# A nanobody against a Clostridiaceae poly(A) polymerase

The target was this sequence, possibly a single domain, from the poly(A) polymerase of a Clostridiaceae bacterium: MKKIKIKKVNIDAFIAALDNCKGNVWLTTDEGDKYNLRSKLSQLVGLSSILKGADIVDAELLIENEEDAPILLTHLMYG

The starting binder was a 120-residue nanobody: DVQLVESGGGLVQPGGSLRLSCAASGDILSNYNVGWYRQAPGKQRELVATIISGDYTAYADSVKGRFTISRDNAKNTVYLQMNSLRPEDTAVYYCNAWPLGSGNPRPGYWGQGTLVTVSS

Predicted structure:
Amino acid sequence: MKKIKIKKVNIDAFIAALDNCKGNVWLTTDEGDKYNLRSKLSQLVGLSSILKGADIVDAELLIENEEDAPILLTHLMYG
Amino acid sequence: DVQLVESGGGLVQPGGSLRLSCAASGDILSNYNVGWYRQAPGKQRELVATIISGDYTAYADSVKGRFTISRDNAKNTVYLQMNSLRPEDTAVYYCNAWPLGSGNPRPGYWGQGTLVTVSS
């Protein structure tokens, strides 16, 4: 399982990147909650905590399939 | 604090439609994310639809394409339009609101529920 942090990214871009992932991607919170971003309901509930305007801010992710990390990190480079 | 009242439940035949309302008082509902949950007898409460900041919406697979969540800020109300209803949609439906910038809907504000019965 790989941990990454994305400082700021447009929510639509982030959702699109998640659609390209193959395994579970978990959003973790400071309160210890985990949201499986593979489920659209869980995704929006989790993202609601870090959504500021049109941007996701300070996303902390746990990535189960290591091949998904470059996909998500590419969006961090452009965000 | 916001107070929520659900309405619009009732008895309907399979294939029918109902529109549920979640009316808010005490605060402006546009300051909140909103979810519709349902609880059938003997089952755990499940989230079926949500609308968050920026009016992004998502649905449980079991209701996708049949249910639509929407927001009317002028009426301080969130709706759940339920079409093509099935007997398995029978449940008490609750709305829940949690403040913008919070991803934890559980400690948010809940209504008392409205019963939907789908039966021939």
């Amino acid at each position: 399982m790989k941990k990454i942090k994305i400082k700021k990214v447009n929510i639509d871009a982030f959702i699109a990147a998640l659609d390209n992932c193959k395994g579970n991607v978990w959003l973790t919170t400071d309160e210890g909650d985990k949201y499986n971003l593979r489920s659209k309901l869980s995704q929006l509930v989790g993202l609601s905590s870090i959504l500021k305007g049109a941007d996701i801010v300070d996303a902390e992710l746990l990535i189960e399939n290591e091949e998904d990390a470059p996909i998500l990190l590419t969006h961090l480079m452009y965000g | 604090d916001v107070q929520l009242v659900e309405s619009g439940g009732g008895l309907v035949q399979p294939g029918g439609s109902l529109r549920l309302s979640c009316a808010a008082s005490g605060d402006i509902l546009s300051n909140y994310n909103v979810g519709w949950y349902r609880q059938a007898p003997g089952k755990q409460r499940e989230l079926v639809a949500t609308i968050i900041s920026g009016d992004y919406t998502a649905y449980a697979d079991s209701v996708k394409g049949r249910f639509t969540i929407s927001r009317d800020n002028a009426k301080n109300t969130v709706y759940l339009q339920m079409n093509s209803l099935r007997p398995e949609d029978t449940a008490v439906y609750y709305c829940n609101a949690w403040p913008l910038g919070s991803g934890n809907p559980r400690p948010g504000y809940w209504g008392q529920g409205t019963l939907v019965t789908v039966s021939s």

The site combined a hydrophobic helical surface (target Ile11, Ile15, Leu41, Leu44 and Val45), flanked by Asp12 and Lys40, with the stretch from Ser48 to Lys52 and a neighbouring patch of Thr29, Glu31, Asp33 and Tyr35. The binder's CDR2 and framework Leu47 lay against the helices, while CDR3 reached Val45, Ser48 and Tyr35. Residues are numbered sequentially along each chain, not by an antibody scheme.

All structures and binding outcomes here were computed, and none was measured. Each variant was made from, and compared with, the best design up to that point, called the parent sequence.

## CDR2 and CDR3 around target Leu41 to Ser49

For tyrosine 59 to tryptophan, tryptophan 98 to leucine and proline 105 to tryptophan together, the model expected binding to fall steeply. Binder Trp98 and Pro105 had both rested on target Val45, with Trp98 also hydrogen bonding to Ser48, while Tyr59 only grazed Leu41. The variant could not be placed reliably. Leucine cannot make that hydrogen bond and the new tryptophans add bulk, but their effects could not be separated.

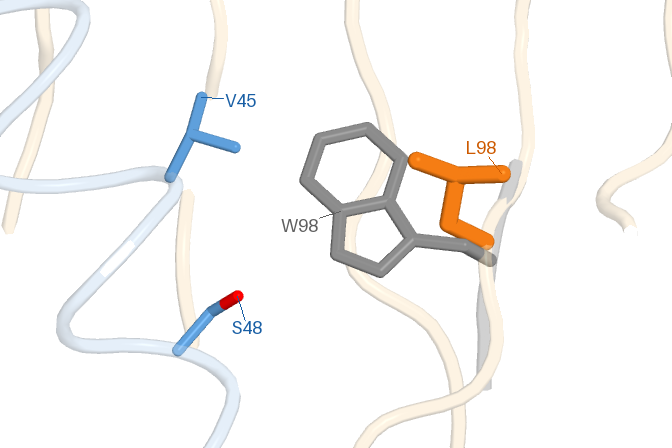
Tryptophan 98 to leucine, overlaid on the earlier pose near target Val45 and Ser48, with the old side chain gray, the new one orange and target residues blue. Dashes in these pictures mark polar contacts in a single prediction; the description keeps to bonds found in a majority of the models.

With threonine 50 to phenylalanine and tyrosine 56 to arginine, the predicted affinity dropped sharply. Binder Thr50 had packed against target Leu41 and Leu44. Tyr56 had lain on Ile11, Asp12 and Leu44 and hydrogen bonded to Asp12. Both residues covering this part of Leu44 changed at once, and no dependable pose emerged.

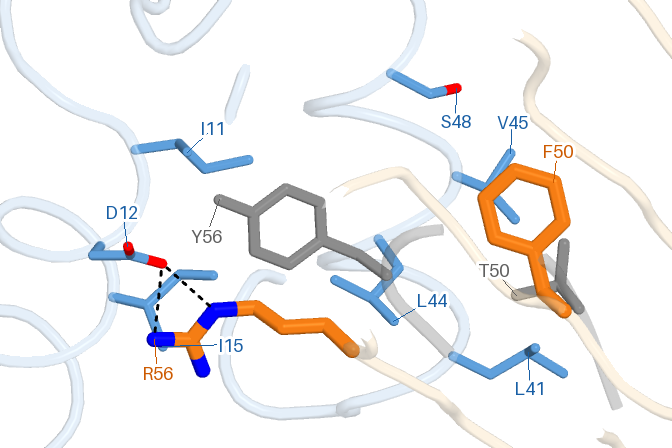
Threonine 50 to phenylalanine and tyrosine 56 to arginine, with target Ile11, Asp12, Leu41 and Leu44.

The next variant paired threonine 50 to phenylalanine with glycine 103 to proline, and its computed affinity was far below that of the parent sequence. Binder Gly103 had made a backbone hydrogen bond to target Tyr35. Proline restricts the backbone and has no amide hydrogen, so it may have disturbed the loop, but the pose was uncertain and the phenylalanine could equally have been responsible.

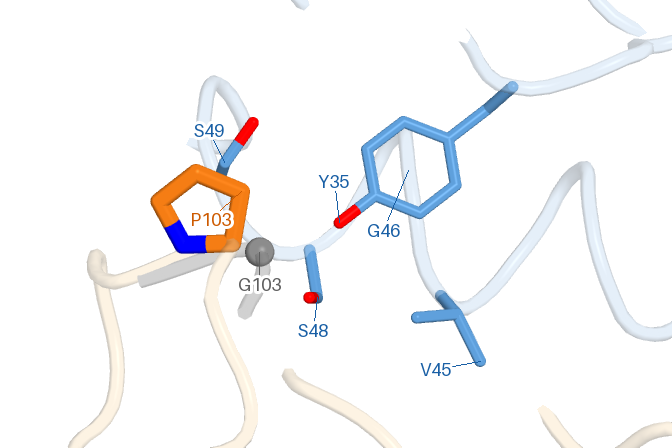
Glycine 103 to proline, overlaid on the earlier pose near target Tyr35, Ser48 and Ser49.

With tyrosine 59 to proline and leucine 100 to histidine, the prediction was that the binder may well hold the target more avidly. Binder Pro59 only brushed target Leu41, as the tyrosine had, and neither residue at 100 made a steady contact. Elsewhere, Trp98 gained packing on target Ser48, and Gly103 lost its bond to Tyr35. These contacts did not clearly explain the gain. Both edits entered the parent sequence.

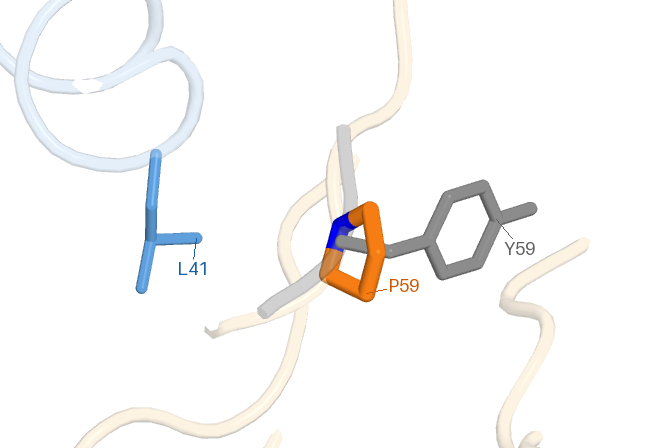
Tyrosine 59 to proline, beside target Leu41.

According to the prediction, glycine 103 to tyrosine made the binder much worse at holding the target. The glycine had been just in reach of target Ser49, whereas the ring packed against Glu31. That new contact evidently did not pay for the change, perhaps because the loop needed glycine's small size or backbone freedom.

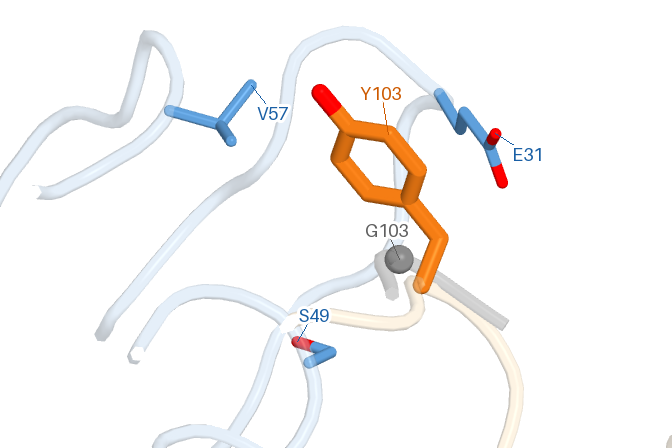
Glycine 103 to tyrosine, with target Glu31 and Ser49.

For isoleucine 52 to tyrosine, the model expected a large loss of binding. Binder Ile52 had fitted against target Leu44 and Ser48, and its replacement left no convincing pose. A compact aliphatic side chain probably suited that space better than a long ring with a polar tip.

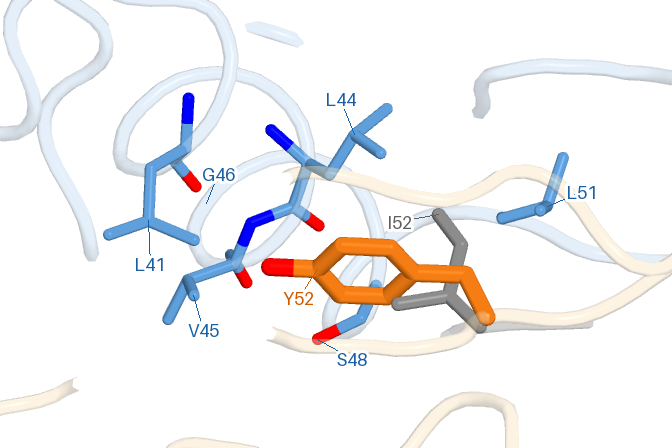
Isoleucine 52 to tyrosine, overlaid on the earlier pose near target Leu44 and Ser48.

With asparagine 104 to valine, the computed affinity rose. The asparagine had made no lasting contact, while the valine lightly touched target Asp33, Tyr35 and Ser49. A small hydrophobic group may settle beside Tyr35 more readily than an amide that prefers water, and its branching may steady the loop. Val104 joined Pro59 and His100 in the parent sequence.

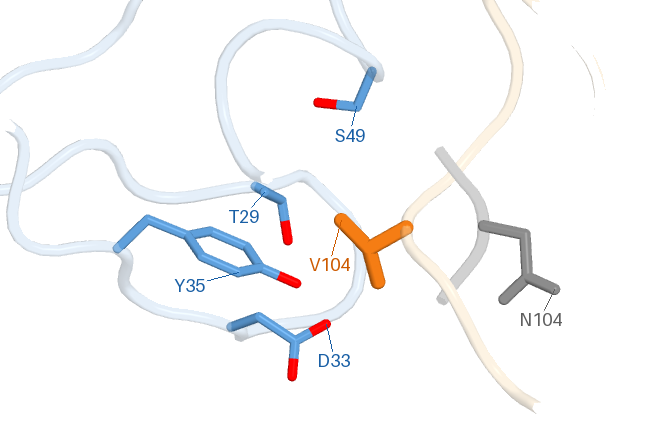
Asparagine 104 to valine, with target Asp33, Tyr35 and Ser49.

## The helical face and the CDR3 loop

One variant carried threonine 50 to phenylalanine alone, and predicted affinity decreased greatly relative to the parent sequence. The threonine's packing on target Leu41 and Leu44 gave way to an unsettled pose. The surface is hydrophobic, but with these binder neighbours the ring apparently could not be accommodated.

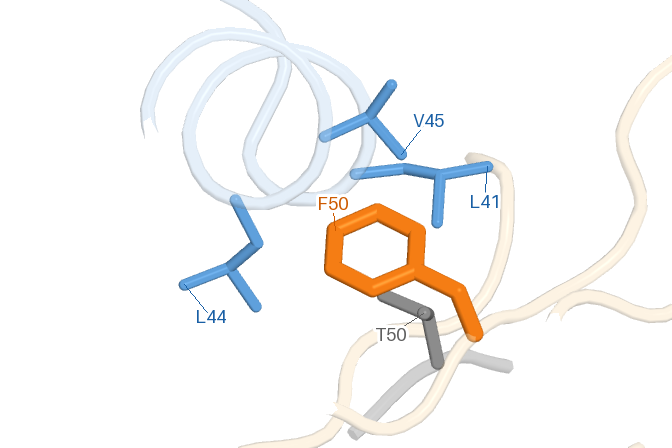
Threonine 50 to phenylalanine, with target Leu41, Leu44 and Val45.

With glycine 103 to proline alone, the model suggested that the binder may well bind less avidly. The glycine had skimmed target Ser48 and Ser49. Proline packed on Glu31 instead, and binder Tyr56 picked up target Ile15. As with tyrosine at 103, reaching Glu31 brought no net benefit, although the penalty was smaller.

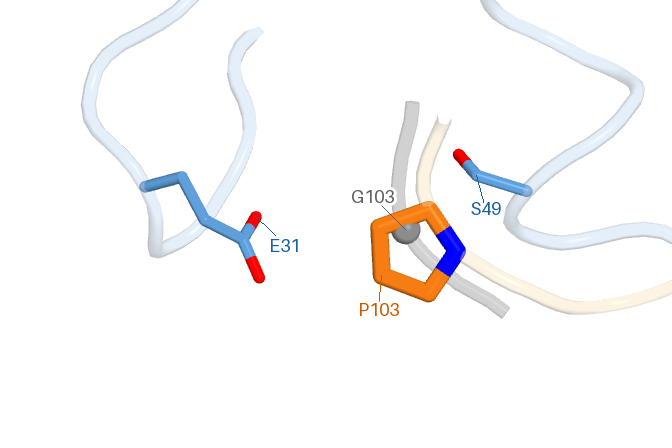
Glycine 103 to proline, with target Glu31 and Ser49.

According to the prediction, tyrosine 56 to arginine alone left the binder far worse at holding the target. Arginine kept the packing on target Ile11 and Leu44 and turned the hydrogen bond with Asp12 into a salt bridge. Binder Asn33 also came against target Ser48, and binder Gly101 formed a main-chain hydrogen bond with Leu51. The contacts looked favourable and did not account for the loss.

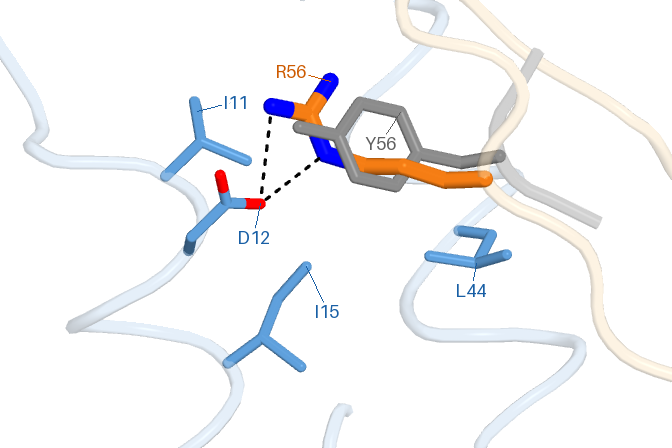
Tyrosine 56 to arginine, with target Ile11, Asp12 and Leu44.

For threonine 50 to phenylalanine with tyrosine 56 to arginine, now on the updated parent sequence, the model again expected binding to fall a long way. This time there was a pose: Phe50 lay across target Leu44, Val45 and Ser48, and Arg56 paired with Asp12. Binder Ala58 gained target Leu41, and Gly101 bonded to Leu51. Around target Ser48, binder Asn33 moved in, while Ile52 lost its packing and Trp98 its hydrogen bond, which may indicate crowding there.

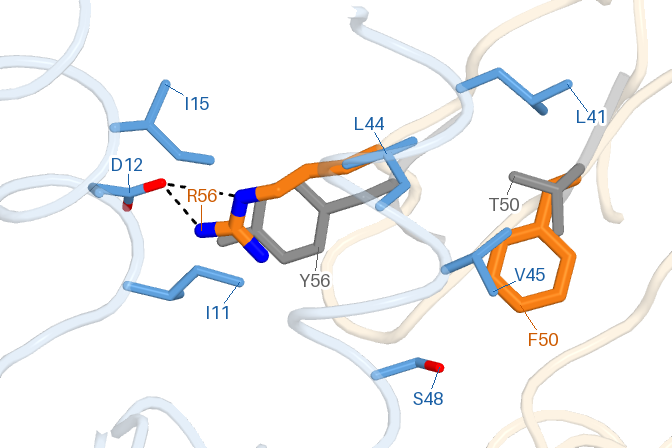
Threonine 50 to phenylalanine and tyrosine 56 to arginine, with target Asp12, Leu44, Val45 and Ser48.

With serine 53 to arginine and glycine 103 to proline, the predicted affinity stayed about where it was. Arg53 packed on target Leu51, which the serine had hardly reached. Pro103 again met Glu31, and binder Val104 gained target Val45. Since the proline alone had been unfavourable, the arginine seemed to offset it, possibly by laying its aliphatic stem on Leu51. Neither edit was kept.

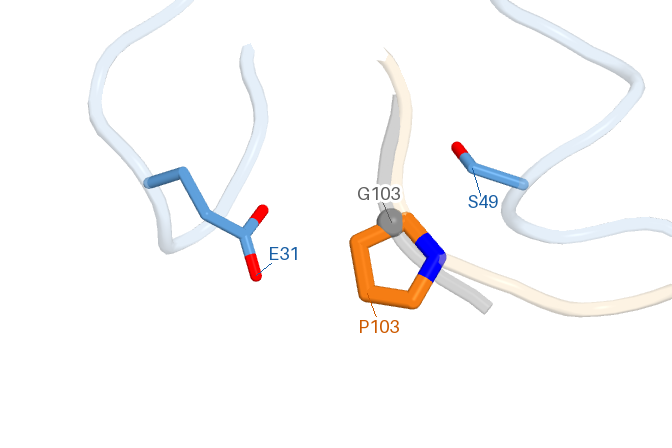
Glycine 103 to proline in the variant carrying Arg53, with target Glu31 and Ser49.

In the variant with arginine 106 to glycine, computed affinity decreased. Neither residue touched the target consistently, so direct contacts offered no explanation. The arginine may have provided longer-range attraction to the acidic target residues Glu31 and Asp33, or the glycine may have loosened CDR3.

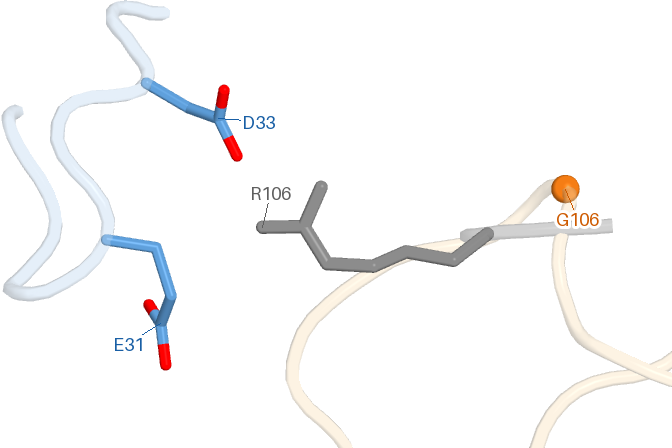
Arginine 106 to glycine, with target Glu31 and Asp33.

With glycine 103 to leucine, the binder was predicted to bind far less avidly. The glycine's light contact with target Ser48 and Ser49 was replaced by no trustworthy pose at all. Aromatic, cyclic and aliphatic replacements had now each lost ground as single edits, suggesting a need for glycine itself.

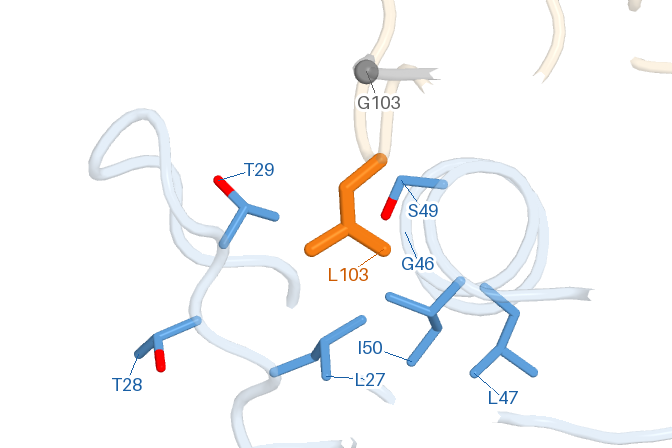
Glycine 103 to leucine, overlaid on the earlier pose near target Thr29, Gly46 and Ser49.

## Around target Leu44, Ser48 and Ser49

According to the prediction, combining threonine 50 to phenylalanine, serine 53 to arginine and tyrosine 56 to arginine made the binder much poorer at holding the target. Phe50 again covered target Leu44, Val45 and Ser48. Arg56 bridged to Asp12 and packed on Ile15 and Leu44, while Arg53 lay against target Gly53 and hydrogen bonded to its backbone. Binder Ala58 gained target Leu41, and Trp98 lost its bond to Ser48. Despite its new contacts, Arg53 did not rescue the other two edits.

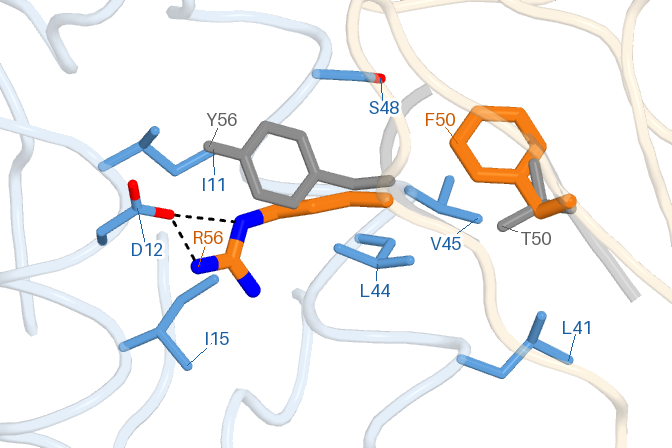
Threonine 50 to phenylalanine and tyrosine 56 to arginine in the variant carrying Arg53, with target Asp12, Ile15, Leu44 and Val45.

For alanine 58 to valine, the model expected binding to weaken drastically. The alanine's methyl group had sat against target Lys40 and Leu44, and with valine no pose could be assigned with confidence. The binder probably approached the helix too closely here to admit two more carbons.

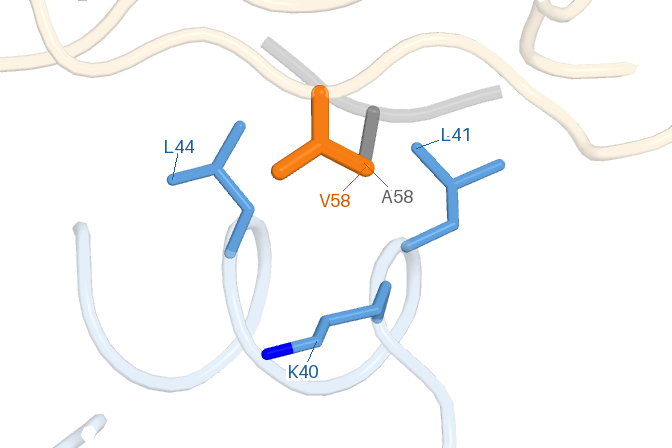
Alanine 58 to valine, with target Lys40, Leu41 and Leu44.

With asparagine 33 to serine, threonine 50 to phenylalanine and tyrosine 56 to arginine, the predicted affinity rose. Phe50 spanned target Leu44, Val45 and Ser48, and Arg56 packed on Ile11 and Leu44 while bridging to Asp12. Binder Ala58 shifted from target Leu44 to Leu41, and Trp98 gave up its bond to Ser48. His100 packed on target Leu51, and Gly101 bonded to that residue's backbone.

The same parent sequence had fared far worse in the model with only Phe50 and Arg56, so the CDR1 serine made the difference in this combination. Ser33 merely brushed target Ser48, whereas Asn33 had pressed against it in that double variant. The shorter side chain plausibly made room for the new arrangement, though it was never tested alone. All three edits were carried forward.

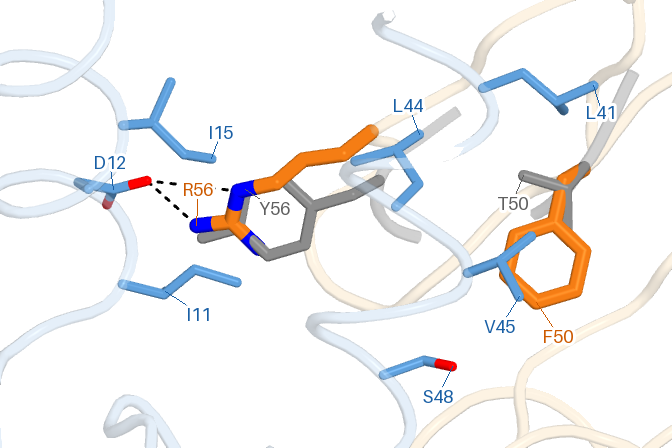
Threonine 50 to phenylalanine and tyrosine 56 to arginine in the variant carrying Ser33, with target Ile11, Asp12, Leu44, Val45 and Ser48.

Another variant combined glycine 103 to proline with valine 104 to tyrosine, and modelled affinity decreased relative to the new parent sequence. There, Gly103 made a main-chain hydrogen bond with target Ser49, and Val104 packed on Tyr35 and Ser49. Pro103 lost the bond and only grazed Glu31 and Ser49, while Tyr104 lay on Val45 instead. Either change could have weakened the loop's grip.

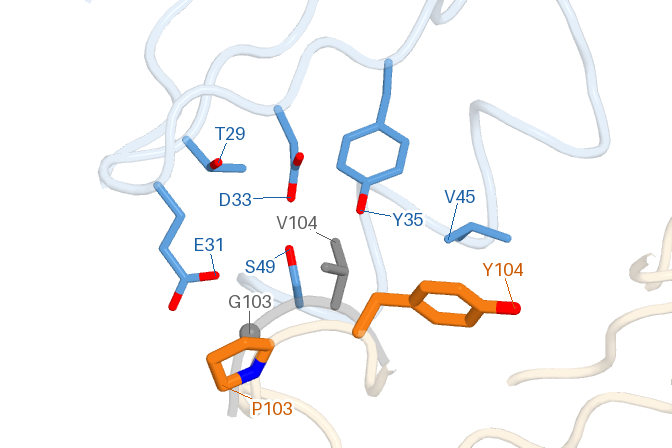
Glycine 103 to proline and valine 104 to tyrosine, with target Glu31, Tyr35, Val45 and Ser49.

With isoleucine 52 to arginine and valine 104 to leucine, the model indicated that the binder may well bind far less avidly. Ile52 had packed on target Leu44, and Val104 on Tyr35 and Ser49, but the variant had no reliable pose. A charge against Leu44 would be costly, and leucine might overfill the valine's place, though neither edit was isolated.

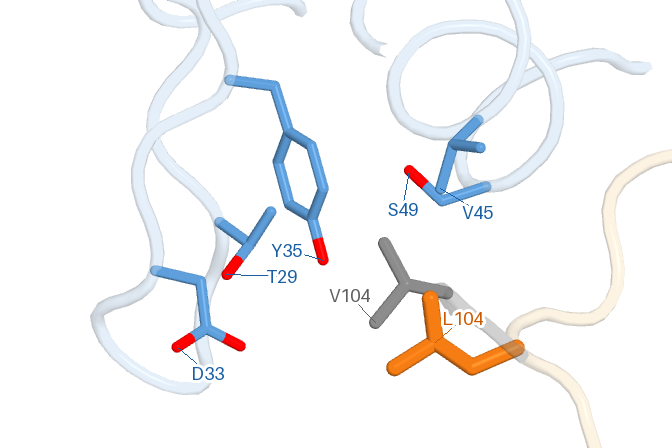
Valine 104 to leucine, overlaid on the earlier pose near target Tyr35 and Ser49.

## What the target wants from a binder

The best design carried Ser33, Phe50, Arg56, Pro59, His100 and Val104. It was predicted to bind far better than the starting nanobody, with a confidently modelled interface: DVQLVESGGGLVQPGGSLRLSCAASGDILSNYSVGWYRQAPGKQRELVAFIISGDRTAPADSVKGRFTISRDNAKNTVYLQMNSLRPEDTAVYYCNAWPHGSGVPRPGYWGQGTLVTVSS

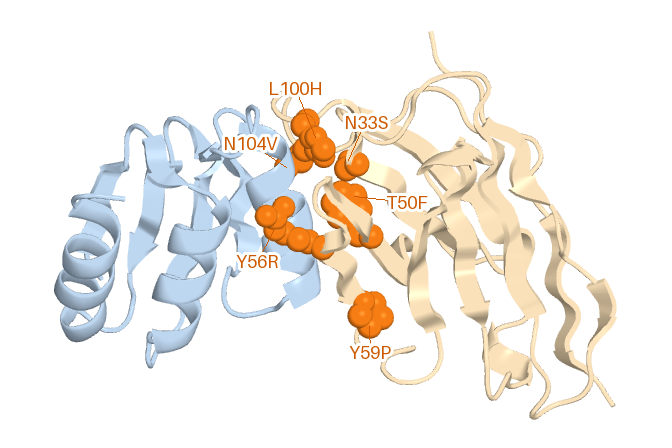
The final complex, with the target pale blue, the binder pale orange and the side chains that differ from the start as orange spheres.

On the helices, the predictions favoured close hydrophobic cover: binder Leu47 on target Leu41, a small Ala58 against Lys40 and Leu41, an aliphatic Ile52 on Leu44, and Phe50 across Leu44, Val45 and Ser48. Arg56 supplied both a stem for target Ile11 and Leu44 and a charge for Asp12. Phe50 and Arg56 were favoured only alongside the small Ser33, so the three are best treated as a unit.

Along target Ser48 to Leu51, the predictions favoured a CDR3 that binds through its main chain, with Gly101 bonding to Ser48 and Leu51, and Ser102 and Gly103 to Ser49. On either side, binder His100 covered target Leu51, and a compact hydrophobic Val104 sat on Tyr35 and Ser49. Arg106 appeared worth keeping despite having no steady contact.

The predictions argued against extra bulk at binder positions 52 and 58, against replacing Gly103, and against adding Phe50 or Arg56 while Asn33 remained. A new salt bridge or a larger hydrophobic side chain was not enough by itself, and seemed to help only when its neighbours left it room.